Shaping a minibinder against a DUF3038 protein

The target, a DUF3038 domain-containing protein from Synechococcus elongatus: MTADPFANLLSLEEVSAIEATLLPARDRFSLRLAAYSLRLLQALAADQQLAIAAIEAPQLQAWLQQSPQLAEALKQQGLTVDQSFLNFWTRLLLSAKQPLSQAATAASISLEQLDLTTVIDWYRQQFQPDAGLPTA

The starting design, a 65-residue minibinder: SEEEYEFALLYLFFFKGLGIKSEDYPEAFAAFIDIIKKDPDLSEEEKEEEIRNIARGEKLALELQ

The two are predicted to dock like this:
């Protein structure tokens, strides 16, 4: 695993793009989790040559648990990987795959091709369907 | 307990990484609960367990702030 999943959970650019949506706070936090989940799932898929759709809790949990970058980031905070938390976090990240899959389907692309802009557009359509009128 | 304390610190570590500020925690926790509730791959029992974990994390995180 070459990408550090914890050096920048979300980039400043990603956070700014989500905030610029002006969606309700709840939807913007859902977007943050979905964006992070997408990054992790794409990284795992590339690392282990799996389709994102085939990634389940054991694969994601093992991949995170074996991350030297995660272990080092936690050690710098005086923390270690807690199994109870890792089980919870893994499940939450996988549950975020549900809106990601819907966004990918709506755009007629794969989860591997999905990007944050497409996810944001999908969320905006769910909140304000009228605003999605002709190409505007 | 020490296990619950570590759970909360990890929760706060990830919230900080996601750029979620302490004043926004109630809405962030609500967003995460909504994501769990909408997951078709979780049984009702599994959803209840994960929601309890979120509620536990919220309580401890607010106490640490």
């Amino acid at each position: 695993m070459t990408a550090d999943p914890f050096a920048n959970l979300l980039s400043l650019e990603e956070v700014s793009a989500i905030e610029a949506t002006l969606l309700p706070a709840r939807d913007r936090f859902s977007l943050r989790l979905a964006a992070y989940s997408l990054r992790l799932l794409q990284a795992l898929a590339a690392d282990q040559q799996l389709a994102i759709a085939a990634i389940e809790a054991p694969q994601l949990q093992a991949w995170l648990q074996q991350s030297p970058q995660l272990a080092e980031a936690l050690k710098q905070q005086g923390l270690t990987v807690d199994q109870s938390f890792l089980n919870f976090w893994t499940r939450l990240l996988l549950s975020a795959k549900q809106p990601l899959s819907q966004a990918a389907t709506a755009a007629s692309i794969s989860l591997e091709q999905l990007d944050l802009t497409t996810v944001i557009d999908w969320y905006r359509q769910q909140f304000q369907p009228d605003a999605g009128l002709p190409t505007a | 307990s020490e296990e619950e304390y570590e759970f909360a610190l990890l929760y706060l570590f990830f919230f900080k990484g996601l750029g979620i500020k302490s004043e926004d925690y109630p809405e962030a926790f609500a967003a995460f609960i909504d994501i769990i509730k909408k997951d078709p791959d979780l049984s009702e029992e599994e959803k209840e367990e994960e929601i309890r974990n979120i509620a536990r994390g919220e309580k401890l995180a607010l106490e640490l702030q």

The site was largely helical and hydrophobic. The binder's first helix lay against target L74, L79, F85 and W89, while its second covered target F29, L33 and L92. Target arginines R26, R32 and R91 offered polar partners. All structures and changes in binding described here were computed, and none was measured. Each trial mutated the running best, initially the starting design, and was compared with it.

Trial 1. In the L9->M, E27->P, I36->K variant, the predicted interaction with the target was weakened. M9 still touched target L79, but P27 gave up glutamate's salt bridge to target R26. K36 traded a hydrophobic contact with target L92 for a position near the like-charged R91. The pose shifted too, so blame could not be assigned, and the starting design stayed.

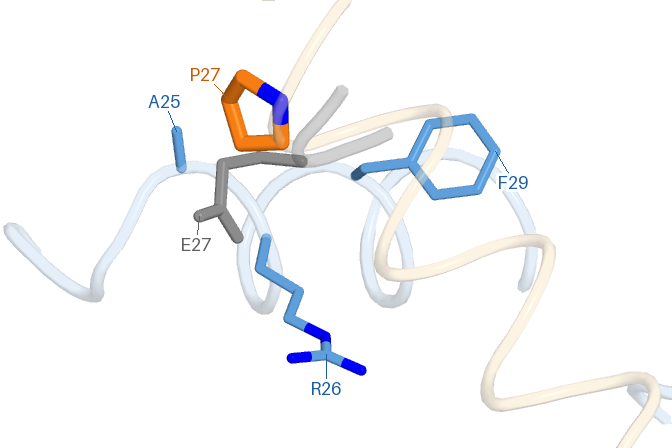
E27->P beside target A25, R26 and F29, with the old side chain gray, the new one orange and target residues blue. In every panel, a dashed line is a polar contact in that particular model; a bond that most other predictions lack is treated as absent in the text.

Trial 2. Here E27->Q and L42->E were examined. Predicted binding was diminished by them. In the second helix, neutral Q27 lost target F29 and the salt bridge to R26, keeping only A25. Loop residue E42 formed a salt bridge with target R91, which apparently could not compensate. Neither was kept.

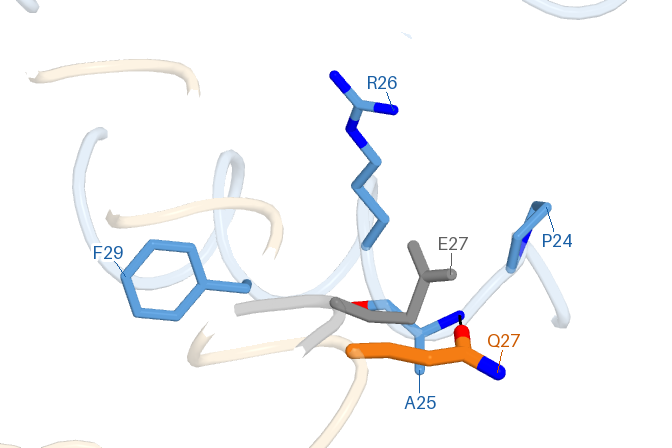
E27->Q beside target A25, R26 and F29.

Trial 3. For I35->Q, the predicted consequence for complex formation was a loss. This second-helix isoleucine had rested against target S30, L33 and S95, whereas glutamine only hydrogen-bonded to S95. A bond that water could also supply was probably poor payment for the lost packing, and isoleucine stayed.

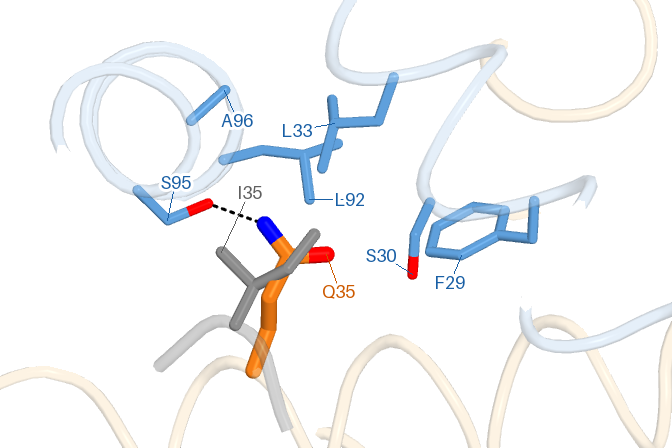
I35->Q among target S30, L33, L92 and S95.

Trial 4. In the L10->Q, F32->R variant, the modelled interaction was greatly weakened, and the binder could not be placed reliably. Binder L10 had nestled among target L74, L79, D82 and F85, and binder F32 against target L33 and L92. Burying an amide or a charge in such oily surroundings is usually costly, so either could have been responsible. Both were discarded.

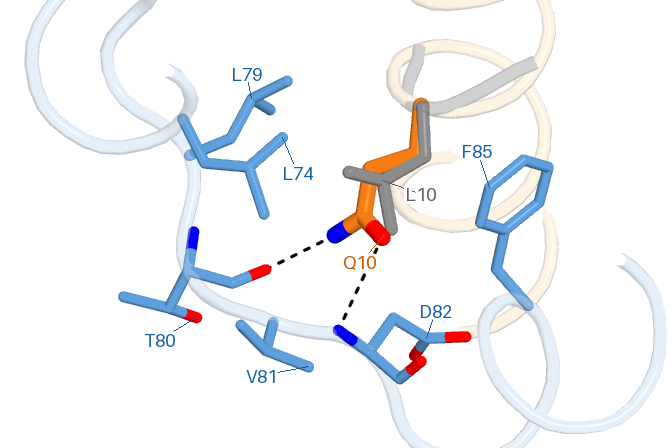
L10->Q among target L74, L79, D82 and F85.

Trial 5. Next, F13->S, A31->N and D34->E were examined. Together they diminished predicted binding. The first-helix phenylalanine had spanned target F6, A73, L74 and Q77, but little serine touched just P5 and F6. N31 lost target S30, and E34, though still acidic, lost the salt bridge to target R26. Removing the ring was a plausible but unisolated cause, and the running best stood.

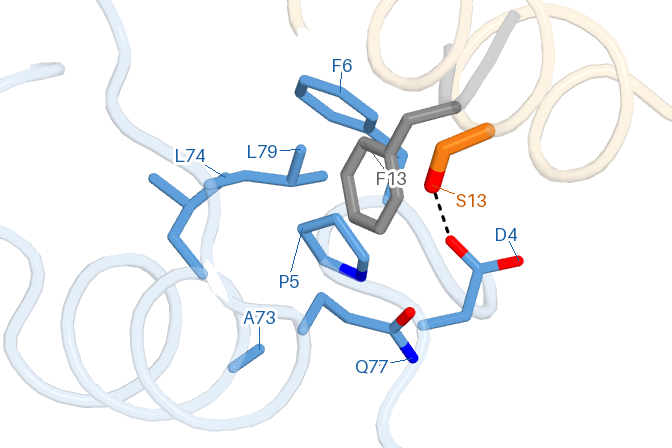
F13->S near target F6, A73, L74 and Q77.

Trial 6. With F7->Y and L18->Q, the computed consequence was a large loss, with no dependable pose to inspect. Binder F7 had lain against target F85 and F88. Binder L18, ending the first helix, had touched target L10 and Y36 while its backbone hydrogen-bonded to R32. Both mutations brought polar groups to hydrophobic contacts, which may explain the result, and neither was retained.

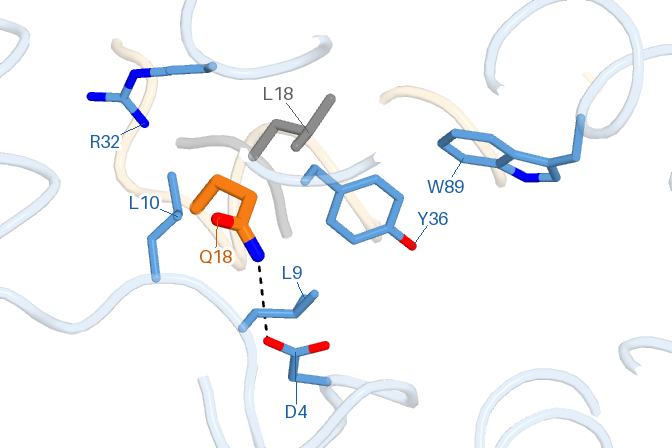
L18->Q near target L10, R32 and Y36.

Trial 7. In the F7->L, I35->Y variant, the expected interaction was weakened. L7 merely grazed target F85, where the ring had engaged both F85 and F88. Y35 looked well accommodated, hydrogen-bonding to target S30 and touching L33 and L92, but binder Y11 lost target F88. Thinner coverage of that aromatic pair may have outweighed any benefit, and both mutations were dropped.

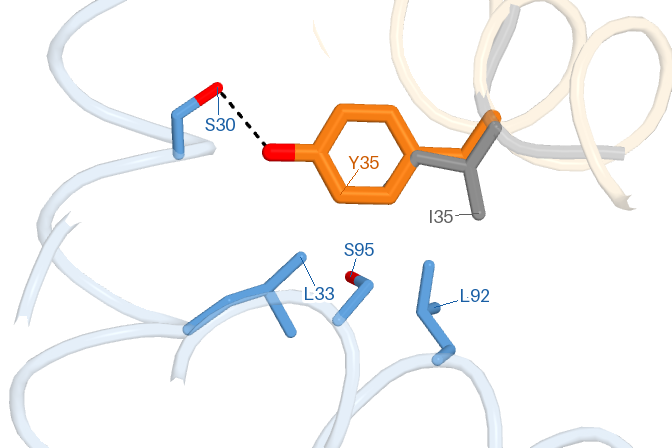
I35->Y near target S30, L33 and L92, with the old binder superimposed on the new pose.

Trial 8. Here E6->N, E23->K and E27->Y were examined. Predicted binding was enhanced by them. Binder E6 had sat near another acid, target D82, and asparagine removed that repulsion while hydrogen-bonding to the backbone of target T80. Y27 lay along target A25, R26 and F29 without the former salt bridge, and K23 made no lasting contact. Binder F15 also reached target F88, W89 and L92. N6 offered the clearest chemical rationale, though it was not isolated. All three entered the new running best.

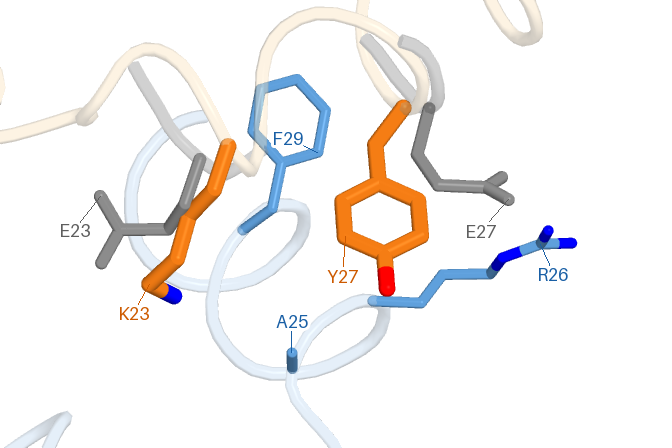
E27->Y and E23->K with target A25, R26 and F29, the old binder superimposed on the new pose.

Trial 9. For F7->I, the predicted consequence for the complex was a loss. The ring had covered target S84, F85 and F88, while the shorter, branched isoleucine touched D82 and F85. Binder F15 also lost its new contacts, and binder E3 approached the like-charged target D82. In this setting the substitution seemed to unsettle the first helix, so F7 stayed.

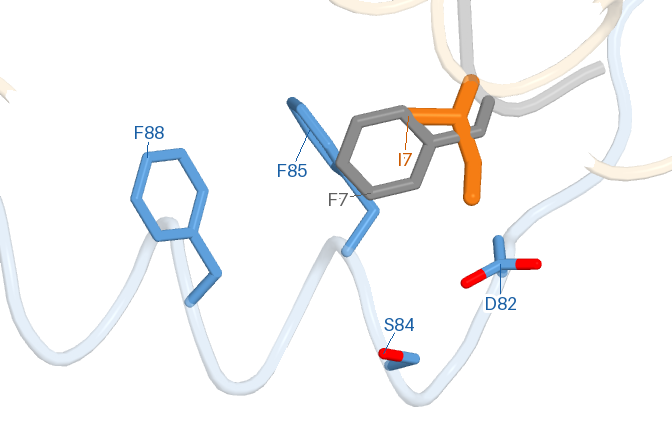
F7->I beside target D82, S84, F85 and F88.

Trial 10. In the D41->E, E50->H variant, the modelled interaction was weakened. Loop residue D41 had had no regular partner, while E41 formed a salt bridge with target R91 but neared the acidic target E56. In the third helix, H50 hydrogen-bonded to target N87, which glutamate had only brushed, and touched F88. Binder F15, however, lost target F88 and L92. The added polar bonds apparently fell short, and neither mutation was kept.

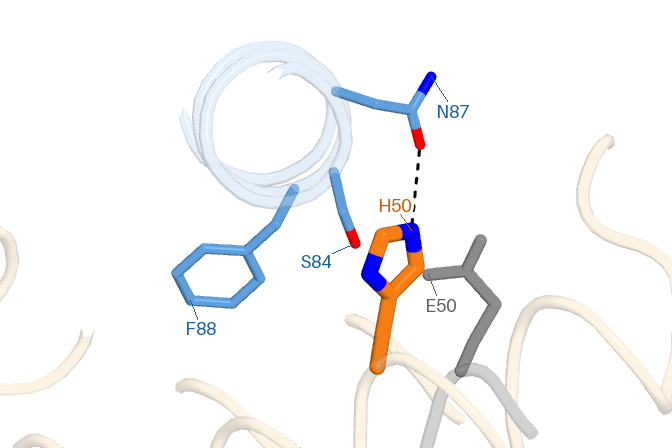
E50->H beside target S84, N87 and F88.

Trial 11. Next, F7->L and L10->A were examined. They diminished computed binding. L7 retained only target S84. A10 kept target F85 but could not reach L74 or L79, and binder F14 moved off target L70 and F85. Shrinking both side chains probably left this hydrophobic patch underfilled, and the running best was unchanged.

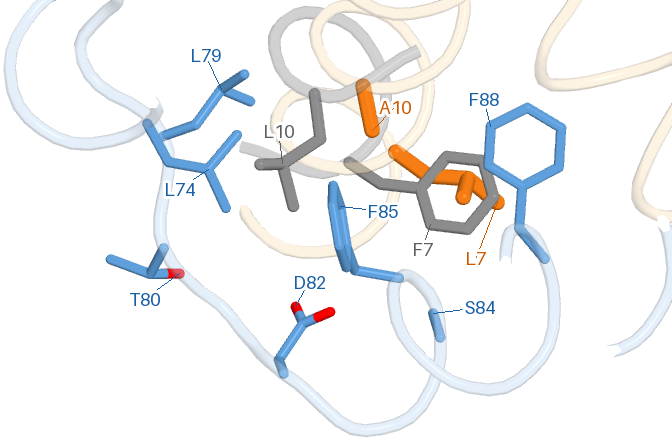
L10->A and F7->L near target L74, L79, F85 and F88.

Trial 12. With F7->I and I20->V, the predicted consequence was a gain. I7 scarcely reached target F85, and loop residue V20 touched target F29 just as isoleucine had. Binder L10 exchanged target L74 for V81, F13 gained target A73, and F15 moved to target F29. Since F7->I alone had fared worse in trial 9, V20 made the difference in this pairing, perhaps by letting the binder settle differently, though its own contact did not show why. Both were carried forward.

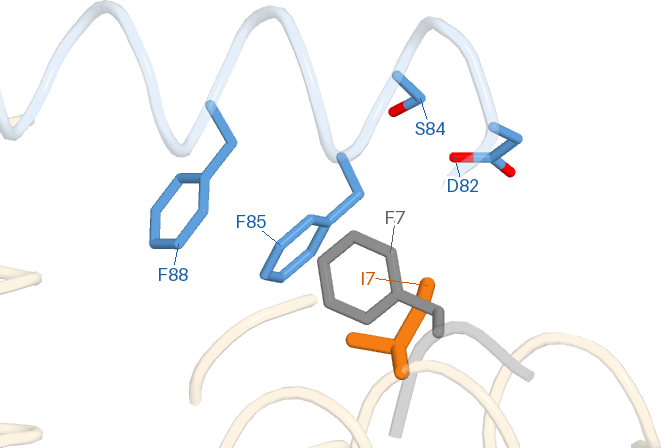
F7->I near target D82, S84, F85 and F88.

Trial 13. In the N6->Q, L10->F variant, the predicted interaction was greatly weakened. The longer Q6 lost the hydrogen bond to the target T80 backbone and only skimmed that loop. F10 kept target L79 and F85 but lost V81, while binder Y11 and F14 both came off F85. Extra bulk may have pried the first helix away. Both were rejected.

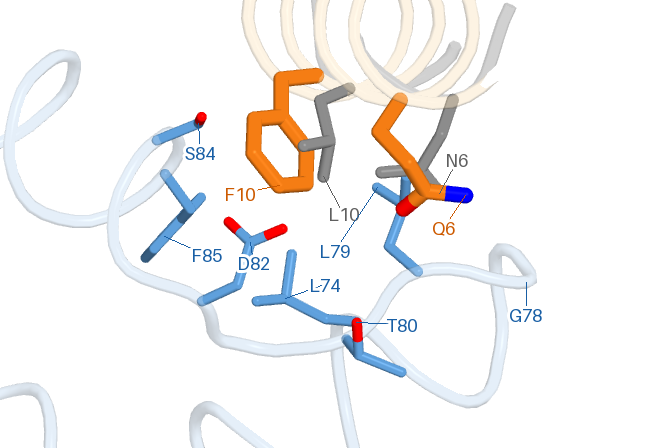
L10->F and N6->Q near target L79, T80 and F85.

Trial 14. Here L18->I was examined. Expected binding was sharply diminished by it. Isoleucine kept leucine's contacts with target L9, L10 and Y36 and the backbone bond to R32, even adding packing against F29 and R32. Elsewhere, though, binder L10, F14 and I54 lost target V81, F85 and F88, respectively. Branching next to the backbone may have changed how the helix sat, so equal size and hydrophobicity were not enough. Leucine stayed.

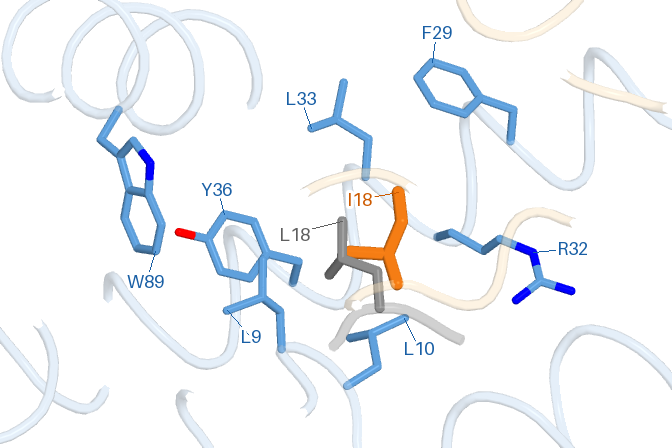
L18->I among target L9, L10, F29, R32 and Y36.

Trial 15. For Y27->D, the computed consequence for complex formation was a gain. Aspartate touched target A25 and R26, as tyrosine had, so the contacts did not explain the improvement. An acid near R26 may have been electrostatically favorable, although no salt bridge appeared. D27 joined the running best.

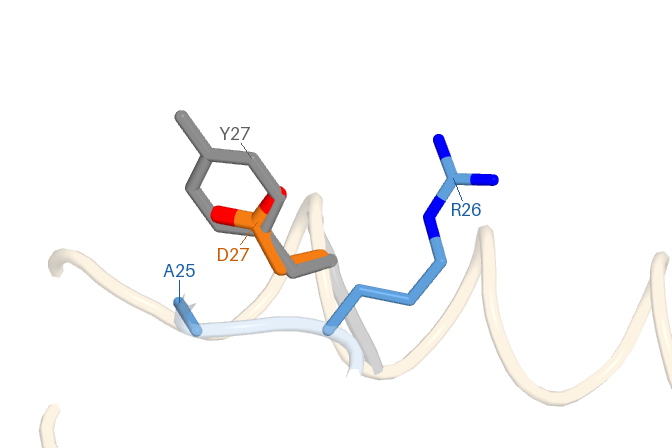
Y27->D beside target A25 and R26.

Trial 16. In the F32->M, E49->K variant, the modelled interaction was strengthened. M32 kept target F29, F88 and L92 while losing W89, and binder I36 gained target F88. Position 49, in the third helix, had no stable target contact before or after. Flexible, nonpolar methionine may have eased the packing, but the charge reversal could also have contributed. Both were carried forward.

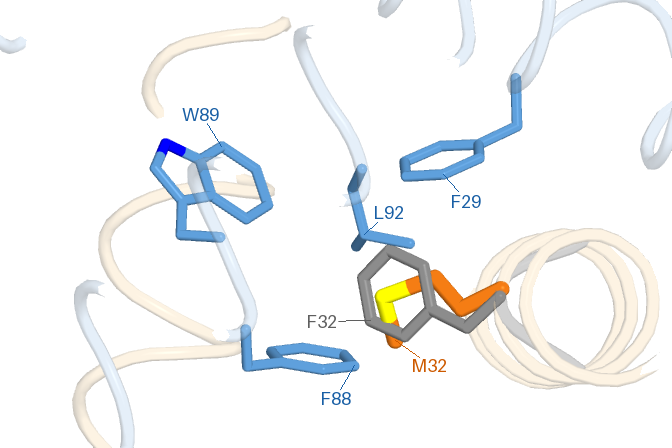
F32->M among target F29, F88, W89 and L92.

Trial 17. Next, F15->M was examined. It diminished predicted binding. Both side chains touched target F29, but methionine could not offer ring-to-ring contact. Binder L10 also lost target V81, binder F13 lost target F6, and binder E3 neared the acidic target D82. The rigid ring may have helped position the first helix, and it was retained.

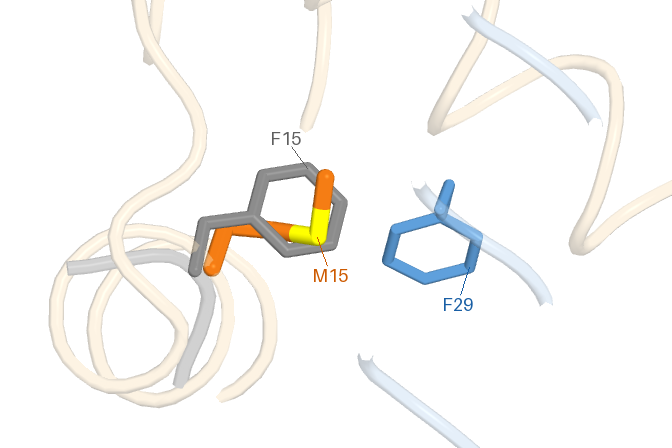
F15->M beside target F29.

Trial 18. With D27->Q, A28->S and E50->H, the expected consequence was a loss. Q27 added a hydrogen bond to the target R26 backbone, S28 touched target F29 as alanine had, and H50 hydrogen-bonded to target N87. These contacts did not account for the decline, though removing acids near a site bordered by arginines, or putting a hydroxyl against F29, might have been costly. None was kept.

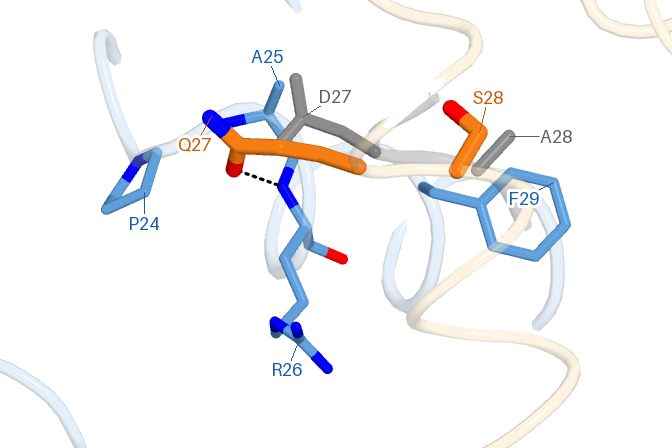
D27->Q and A28->S beside target A25, R26 and F29.

The overall best was the design from trial 16, predicted to bind far better than the start and with a confidently modelled interface. It carried E6->N, F7->I, I20->V, E23->K, E27->D, F32->M and E49->K.

Its sequence: SEEEYNIALLYLFFFKGLGVKSKDYPDAFAAMIDIIKKDPDLSEEEKEKEIRNIARGEKLALELQ

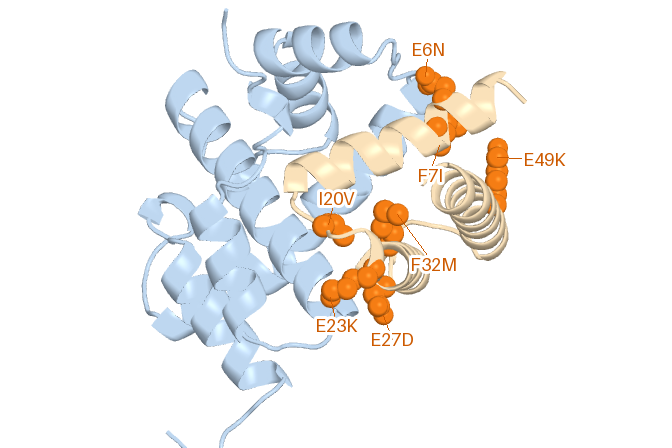
The whole final complex, with the target pale blue, the binder pale orange and side chains differing from the start as orange spheres.

What did this target want? The predictions favored a closely fitted hydrophobic face. On the first helix, that meant leucine at binder position 10 against target L79, V81 and F85, aromatic rings at 11, 13, 14 and 15, and leucine specifically at 18, beside target L9, L10 and Y36. Position 7 depended on context, with isoleucine favored only alongside V20. On the second helix, they favored nonpolar M32 and I35 against target L92, with A28 and M32 covering target F29.

At the edges, the predictions favored asparagine at binder position 6 for the target T80 backbone, and aspartates at 27 and 34 near target R26, though only position 27 was tested alone. They argued against polar groups in the hydrophobic patches, resizing position 10, placing like charges together, and trading good packing for an extra hydrogen bond or salt bridge.